# Reshaping a nanobody against the Mediator subunit 15 KIX domain

The target is the Mediator complex subunit 15 KIX domain-containing protein from Caenorhabditis.

Target sequence: MDPILNTFTGWRELRQERRDEIVAQLVVMFHPVAPRIYIEEAKAAERRYFAQATEFTEYLQNVGDFVHRLGRNSRQG

Starting nanobody, numbered sequentially along the chain: QVKLQESGGGLVQPGESLTLSCAVSVRISSINFMGWYRQAPGKQREMVASILLYGLLLYLDSVKGRFTVSRDNTKNTVKLQMNSLKPEDTAIYYCNAVQPTSSGLVFYWGQGTQVTVSS

The predicted pose of the binder on its target:
Amino acid sequence: MDPILNTFTGWRELRQERRDEIVAQLVVMFHPVAPRIYIEEAKAAERRYFAQATEFTEYLQNVGDFVHRLGRNSRQG
Amino acid sequence: QVKLQESGGGLVQPGESLTLSCAVSVRISSINFMGWYRQAPGKQREMVASILLYGLLLYLDSVKGRFTVSRDNTKNTVKLQMNSLKPEDTAIYYCNAVQPTSSGLVFYWGQGTQVTVSS
């Protein structure tokens, strides 16, 4: 019987490298043409949301909404 | 629109097992994040187990080693195998899917299935 090699603790125990993977996934989802320009700002915001959230859905929603809004500040019509 | 329907809940004794299933109205290979959450009376909903992209699995500490989340692409379901159940696992269990849209992340939830572990 093979053990499960990549089991994780609860979401509060996520290491930084795993959280960076989540950020990268969200940035590519919302900004597929030029994701690199958003990565560092997204990582900085993610640190705040990780500290603030009380559950995983709150964390994920907040990071995702921030990443979605990057580069989308008001544009003149 | 993603529709989710949980099944497999019930009343069991401590130490027994249950398998929850979540039927999904779209191909699950097209969904970015899926998982299981639970809510006991008077408590906040908490993540139990999630499947993210690239094989990343997340588990609540208190269920690690006892619960296993998986996808069955053939049956188009997400499953939660729950072993060694304890009274503290008593809750309504919800299937969840998360997708990016032009308006941001959208969370989809099922109606929930009750799991009761007698004390």

Every structure and binding change here comes from computer prediction, and none has been measured at the bench.

## CDR1 and CDR3 against the target's helices

We begin with Phe33→Gln/Pro100→Ile, in the binder's CDR1 and CDR3, and computed binding goes down sharply. In the starting design, Phe33 rests against the target's Leu26, Met29 and Leu60, while Pro100 meets its Met29 and Phe30. The variant has no reliable docked arrangement. A polar amide seems a poor partner for this greasy surface, but the pair cannot tell us which substitution is responsible. The starting design remains our incumbent, the best so far.

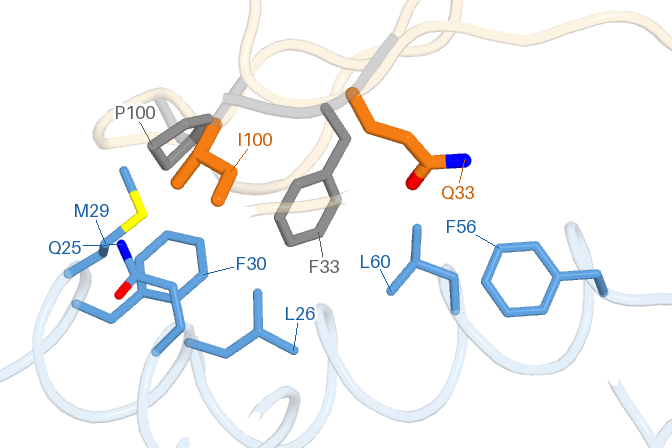
Phe33→Gln/Pro100→Ile near target Leu26, Met29, Phe30 and Leu60, with old side chains in gray, new ones in orange and target residues in blue. In every panel, a dashed line is a polar contact in that particular model; the description keeps to bonds found in a majority of the models.

Next comes Leu105→Ala, alone in CDR3, and predicted affinity decreases steeply. The leucine lies among target Leu26, Phe30, Leu60 and Gly64, with a backbone hydrogen bond to Gln61. With alanine, the binder cannot be placed with confidence. Alanine has the same backbone, so the likely loss is the hydrophobic bulk that fills this hollow.

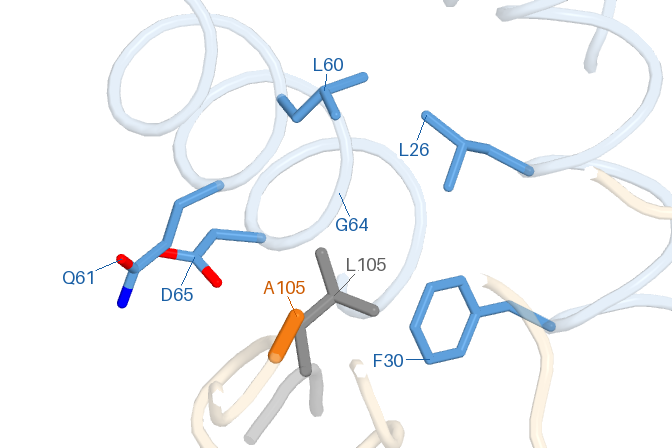
Leu105→Ala among target Leu26, Phe30, Leu60 and Gly64.

## CDR2 beside the target's Arg18

With Leu56→Asp/Tyr59→Thr, both in CDR2, computed binding is essentially unchanged. Binder Leu56 leans on target Arg18. Aspartate keeps that contact and adds a salt bridge, but it also sits near the target's Glu21, so attraction and repulsion may cancel. Position 59 only grazes target Gly10, before and after. We keep the incumbent.

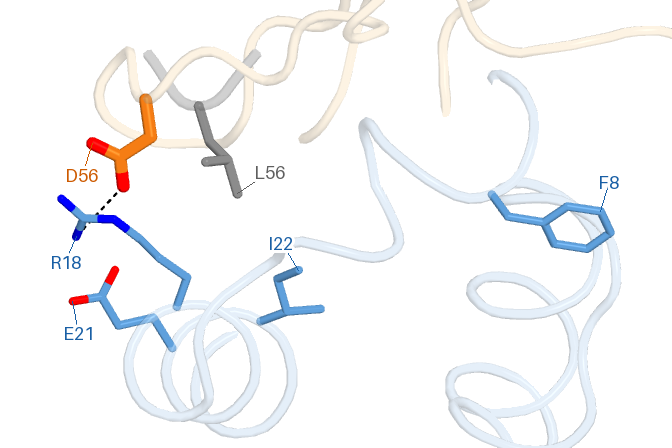
Leu56→Asp beside target Arg18, Glu21 and Ile22.

Staying in CDR2, Leu56→Gly/Leu58→Phe brings a large decrease in predicted affinity. Glycine removes the side chain that met target Arg18, and phenylalanine puts a rigid ring where leucine fitted against target Leu14 and Phe56. No dependable complex emerges. A gap, a looser loop or crowding could each be the cause.

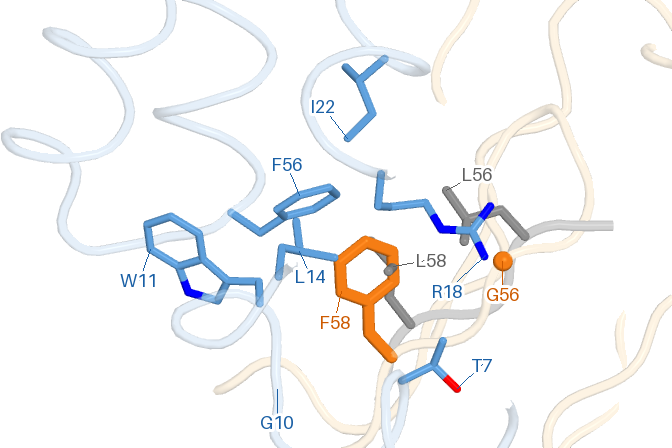
Leu56→Gly/Leu58→Phe near target Leu14, Arg18 and Phe56.

## The hydrophobic patch around the target's Met29 and Phe30

Now we take Pro100→Ile by itself, and computed binding goes down a long way. The proline's contacts with target Met29 and Phe30 give way to an uncertain placement of the whole binder. Isoleucine is hydrophobic too, so its branched shape may be awkward in this version of CDR3. Because it is enough to cause the drop, our first design says little about glutamine at 33.

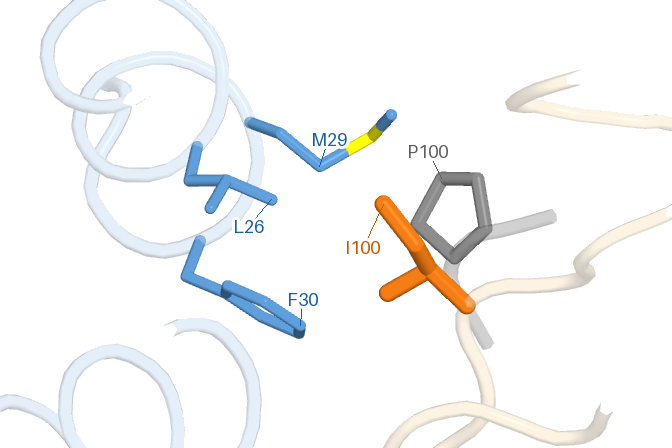
Pro100→Ile beside target Leu26, Met29 and Phe30.

For Phe33→Ser/Leu105→Ile, predicted affinity decreases heavily. Both original side chains touch target Leu26 and Leu60, and the variant finds no convincing fit. Serine strips away most of the nonpolar surface at 33, while isoleucine moves the branch at 105 closer to the backbone. Either could unsettle the patch.

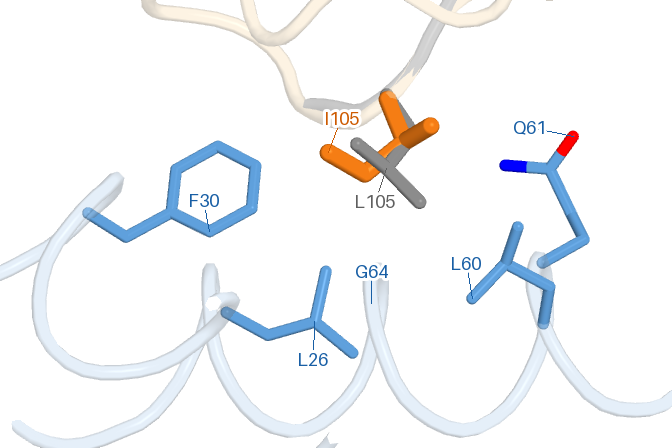
Leu105→Ile, with the variant laid onto the earlier design's pose, near target Leu26, Phe30, Leu60 and Gly64.

The next design is Phe33→Ile/Thr101→Gly, in CDR1 and CDR3, and computed binding goes up. Ile33 keeps target Leu60 but gives up Leu26 and Met29. Gly101, like the threonine, only brushes target Phe30 and His68. Meanwhile, Arg45 in the binder's framework gains a salt bridge to target Glu55. Perhaps the smaller residues let the nanobody settle differently, though we cannot credit either alone. This becomes the incumbent, and both substitutions carry forward.

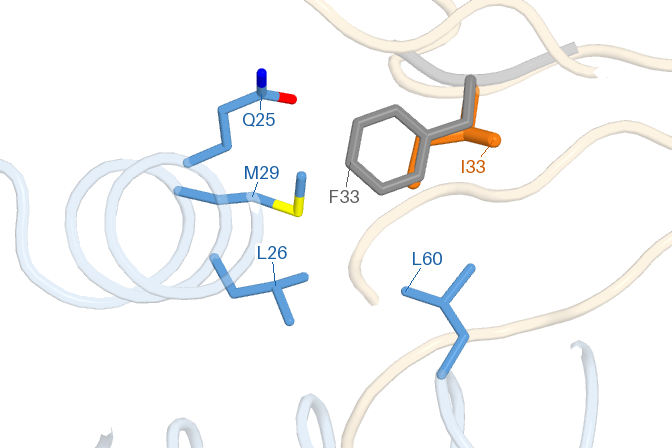
Phe33→Ile near target Leu26, Met29 and Leu60.

## CDR2, the target's N-terminal stretch and neighbouring helices

Tyr54→Gln/Leu58→Tyr, both in CDR2, makes predicted affinity decrease. Gln54 keeps the tyrosine's contact with target Gln25 and adds hydrogen bonds to Gln25 and Asn6. However, Leu58 reaches target Phe8, Leu14 and Phe56 in the incumbent, whereas Tyr58 meets Phe8 and Thr9. Binder Leu52 also leaves target Ile22 for Phe8. The new hydrogen bonds apparently do not repay the lost packing against the helices.

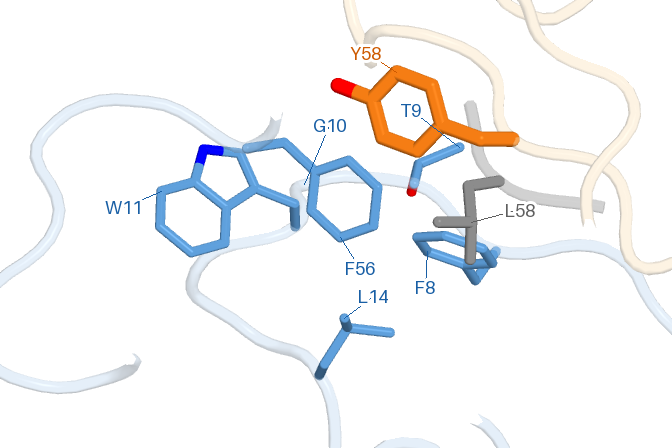
Leu58→Tyr near target Phe8, Thr9, Leu14 and Phe56.

When we try Leu57→Phe/Phe107→Tyr, in CDR2 and CDR3, computed binding goes down. Leu57 pairs its backbone with target Asn6 and Phe8 and touches Thr7, but Phe57 merely skims Phe8 and Thr9. Tyr107 retains target Thr57 and Gln61 while losing Leu60, possibly because its hydroxyl suits that nonpolar spot poorly. The framework also loses the Arg45 salt bridge and Trp109's contact with target Thr57, so the damage may have several sources.

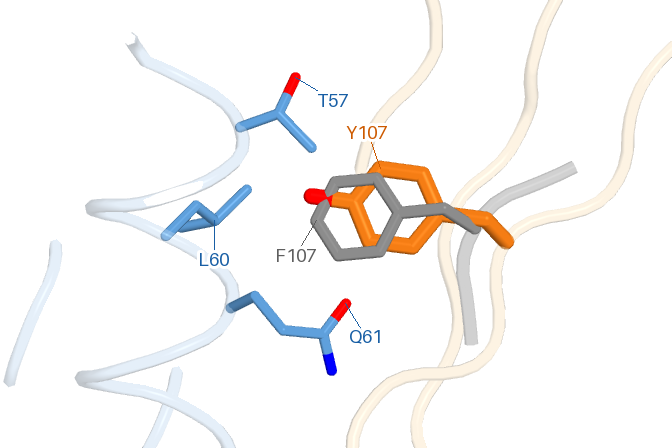
Phe107→Tyr beside target Thr57, Leu60 and Gln61.

Predicted affinity under the CDR2 pair Leu52→Ala/Leu58→Lys decreases drastically. The leucines cover target Ile22 and the Phe8, Leu14 and Phe56 cluster, respectively, and the variant has no trustworthy binding position. Shrinking one hydrophobic side chain while charging another plausibly removes much of CDR2's grip.

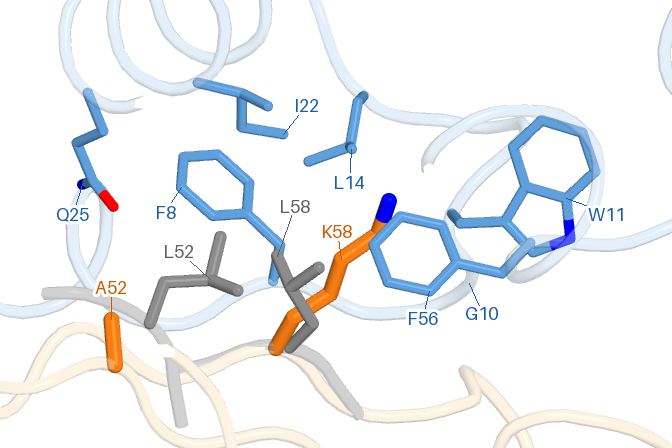
Leu52→Ala/Leu58→Lys, with the variant laid onto the earlier design's pose, near target Phe8, Leu14, Ile22 and Phe56.

With Leu52→Phe/Pro100→Ala, in CDR2 and CDR3, predicted affinity increases. Phe52 keeps target Ile22 and extends to Gln25. Ala100 holds on to target Phe30 and releases Met29, which binder Ile33 now touches. Binder Leu56 and Leu58 gain target Ile22 and Arg18, respectively, while Leu53 loses Gln25. The larger ring may cover the helix better, or alanine may let CDR3 relax. We carry both forward in the new incumbent.

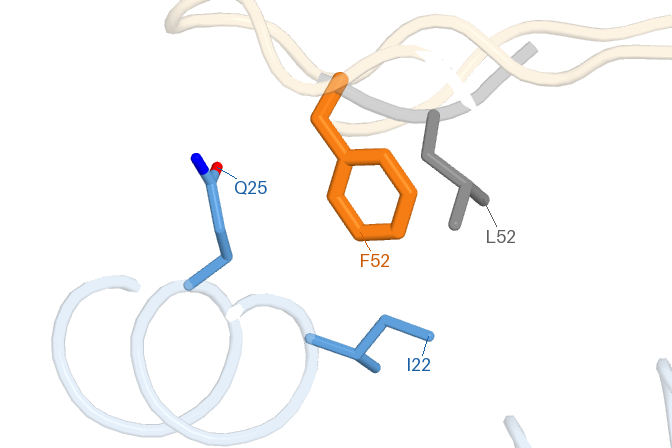
Leu52→Phe against target Ile22 and Gln25.

## CDR3 along the target's Phe30 and Gln61

Ala100→Val/Gly101→Phe leaves computed binding about where it was. Val100 touches target Met29 as well as Phe30, while the new ring at 101 hardly engages the target. Binder Tyr54 gains target Val28 and Met29, but Ile33 loses Met29 and Leu105 loses Leu60. The added bulk seems only to redistribute contacts, and the incumbent stays.

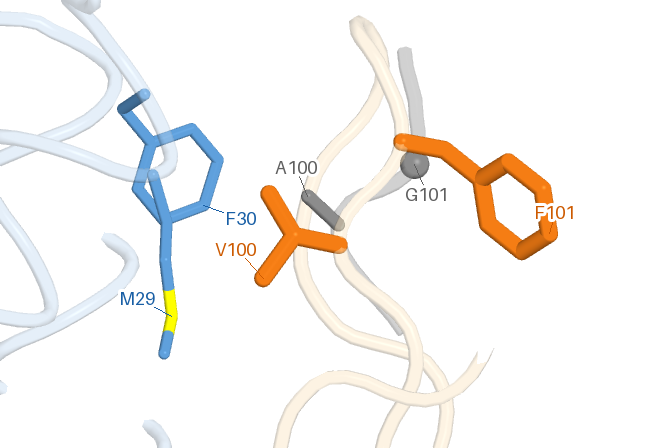
Ala100→Val/Gly101→Phe beside target Met29 and Phe30.

Further along CDR3, Gly104→Tyr/Phe107→Gln sends computed binding down. Position 104 remains at the fringe, near target Asp65 and His68. Gln107 trades the ring's packing against target Thr57, Leu60 and Gln61 for hydrogen bonds to Gln61 and the Thr57 backbone. Binder Leu105 loses Leu60 too. As with Tyr107, a more polar side chain accompanies lost cover of Leu60, though neither is tested alone.

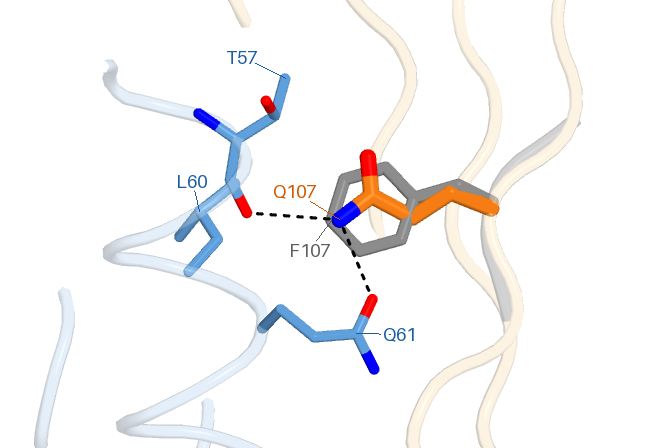
Phe107→Gln beside target Thr57, Leu60 and Gln61.

For Ala100→Ile/Gly104→Asp, we see a decrease in predicted affinity. Ile100 adds target Met29 to alanine's Phe30 contact, but Asp104 brings a negative charge close to target Asp65, and binder Ser102 loses its backbone hydrogen bond to target His68. Repulsion is a reasonable suspect, as is the isoleucine. Notice that this complex stays defined with Ile100, unlike the earlier ones, so that residue's effect seems to depend on its surroundings.

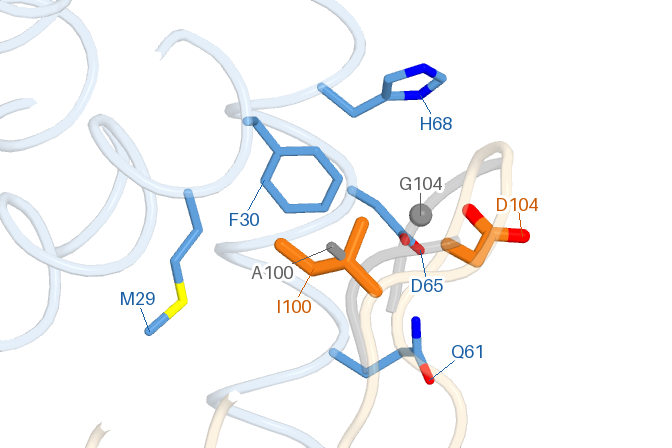
Ala100→Ile/Gly104→Asp near target Met29, Phe30, Asp65 and His68.

## CDR2 and CDR1 along the target's Gln25 and Met29

We turn to Leu53→Pro in CDR2, and computed binding goes up. The leucine has no consistent partner in the incumbent, whereas proline sits against target Met29. Binder Tyr54 gains target Val28 and a backbone hydrogen bond to Gln25, and Phe52 reaches target Leu60 as Ile33 lets it go. Proline restricts the backbone, so it may hold the loop in a shape that suits this helix. This single substitution earns the credit and joins the incumbent.

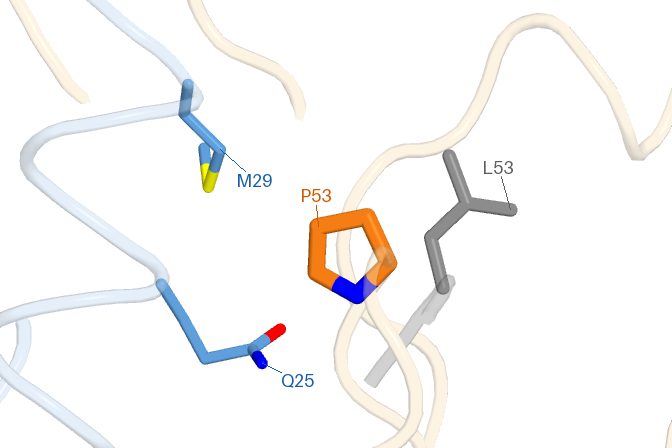
Leu53→Pro beside target Gln25 and Met29.

Leu56→Ile, also in CDR2, produces a steep decrease in predicted affinity. Leucine now spans target Arg18, Glu21, Ile22 and Gln25, while isoleucine retains only Glu21 and Gln25. Binder Phe52 gains target Phe56 and Leu57 gains a backbone hydrogen bond to Arg18, but Tyr54 loses Val28, Met29 and its hydrogen bond to Gln25. Since aspartate was tolerated in an earlier background, the trouble may be branching next to the backbone, which both leucine and aspartate lack.

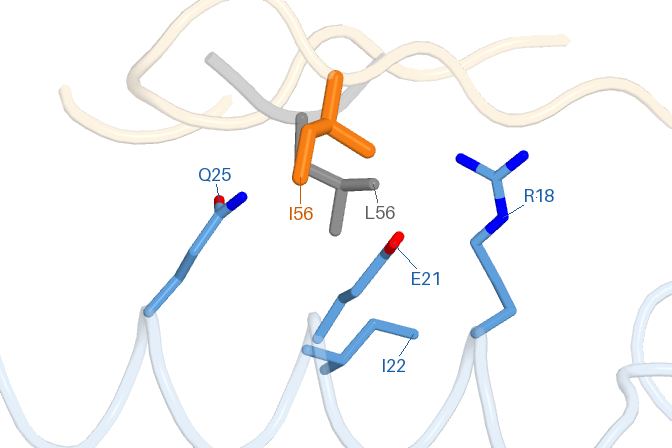
Leu56→Ile among target Arg18, Glu21, Ile22 and Gln25.

With Ile33→Pro in CDR1, computed binding goes down markedly. Position 33 swaps target Met29 for Leu60. Binder Tyr54 also loses Met29, and Arg45 loses a hydrogen bond to target Thr57. Uncovering Met29 may contribute, but these shifts hardly explain so large a drop. Proline may also distort the backbone where CDR1 joins the framework.

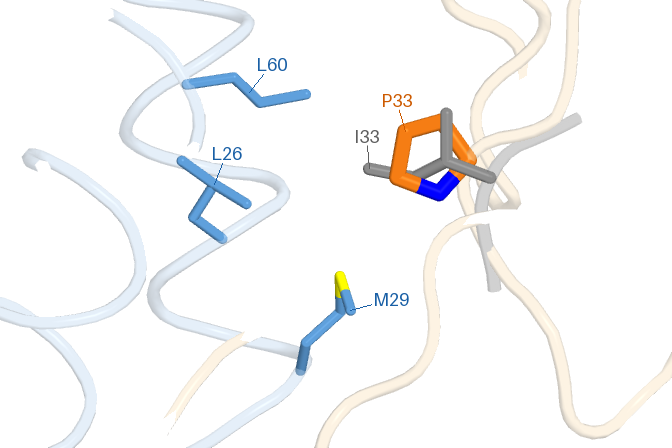
Ile33→Pro near target Leu26, Met29 and Leu60.

## The interface as a whole

The best design overall carries Phe33→Ile/Leu52→Phe/Leu53→Pro/Pro100→Ala/Thr101→Gly. Its predicted affinity is far above that of the start, and its interface is modelled with confidence.

Final nanobody: QVKLQESGGGLVQPGESLTLSCAVSVRISSINIMGWYRQAPGKQREMVASIFPYGLLLYLDSVKGRFTVSRDNTKNTVKLQMNSLKPEDTAIYYCNAVQAGSSGLVFYWGQGTQVTVSS

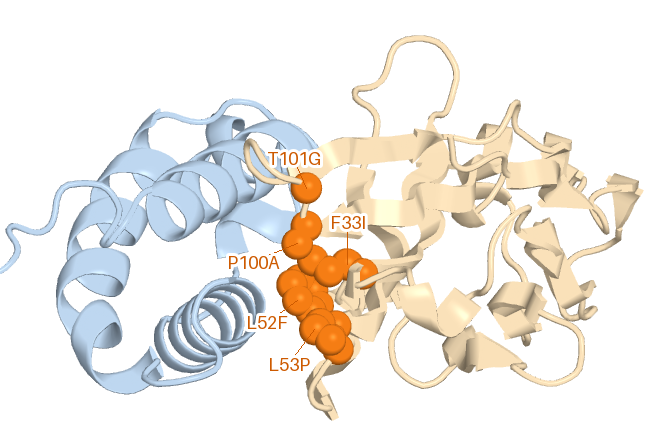
The whole final complex, with the target in pale blue, the binder in pale orange and the side chains that differ from the start as orange spheres.

So what does this target want? The predictions favor closely fitted nonpolar side chains against its helices. In CDR3, that means Leu105 among target Phe30, Leu60 and Gly64, and Phe107 across target Thr57, Leu60 and Gln61. In CDR2, it means an aromatic Phe52 over target Ile22, Gln25 and Leu60, with leucines at 56 and 58 against Arg18 and Ile22. Binder Ile33, Pro53 and Tyr54 gather around target Met29, with proline apparently shaping the loop. Small residues suffice at binder positions 100 and 101, and framework Arg45 adds a salt bridge to target Glu55.

The clearest substitutions to avoid, on these predictions, are alanine at binder position 105, isoleucine at 56, proline at 33 and, at least in the starting background, isoleucine at 100. Paired substitutions argue more tentatively against polar residues at 107, large rings or lysine at 58, and a negative charge at 104 beside target Asp65. Throughout, the predictions favor keeping the hydrophobic fit over trading it for extra hydrogen bonds.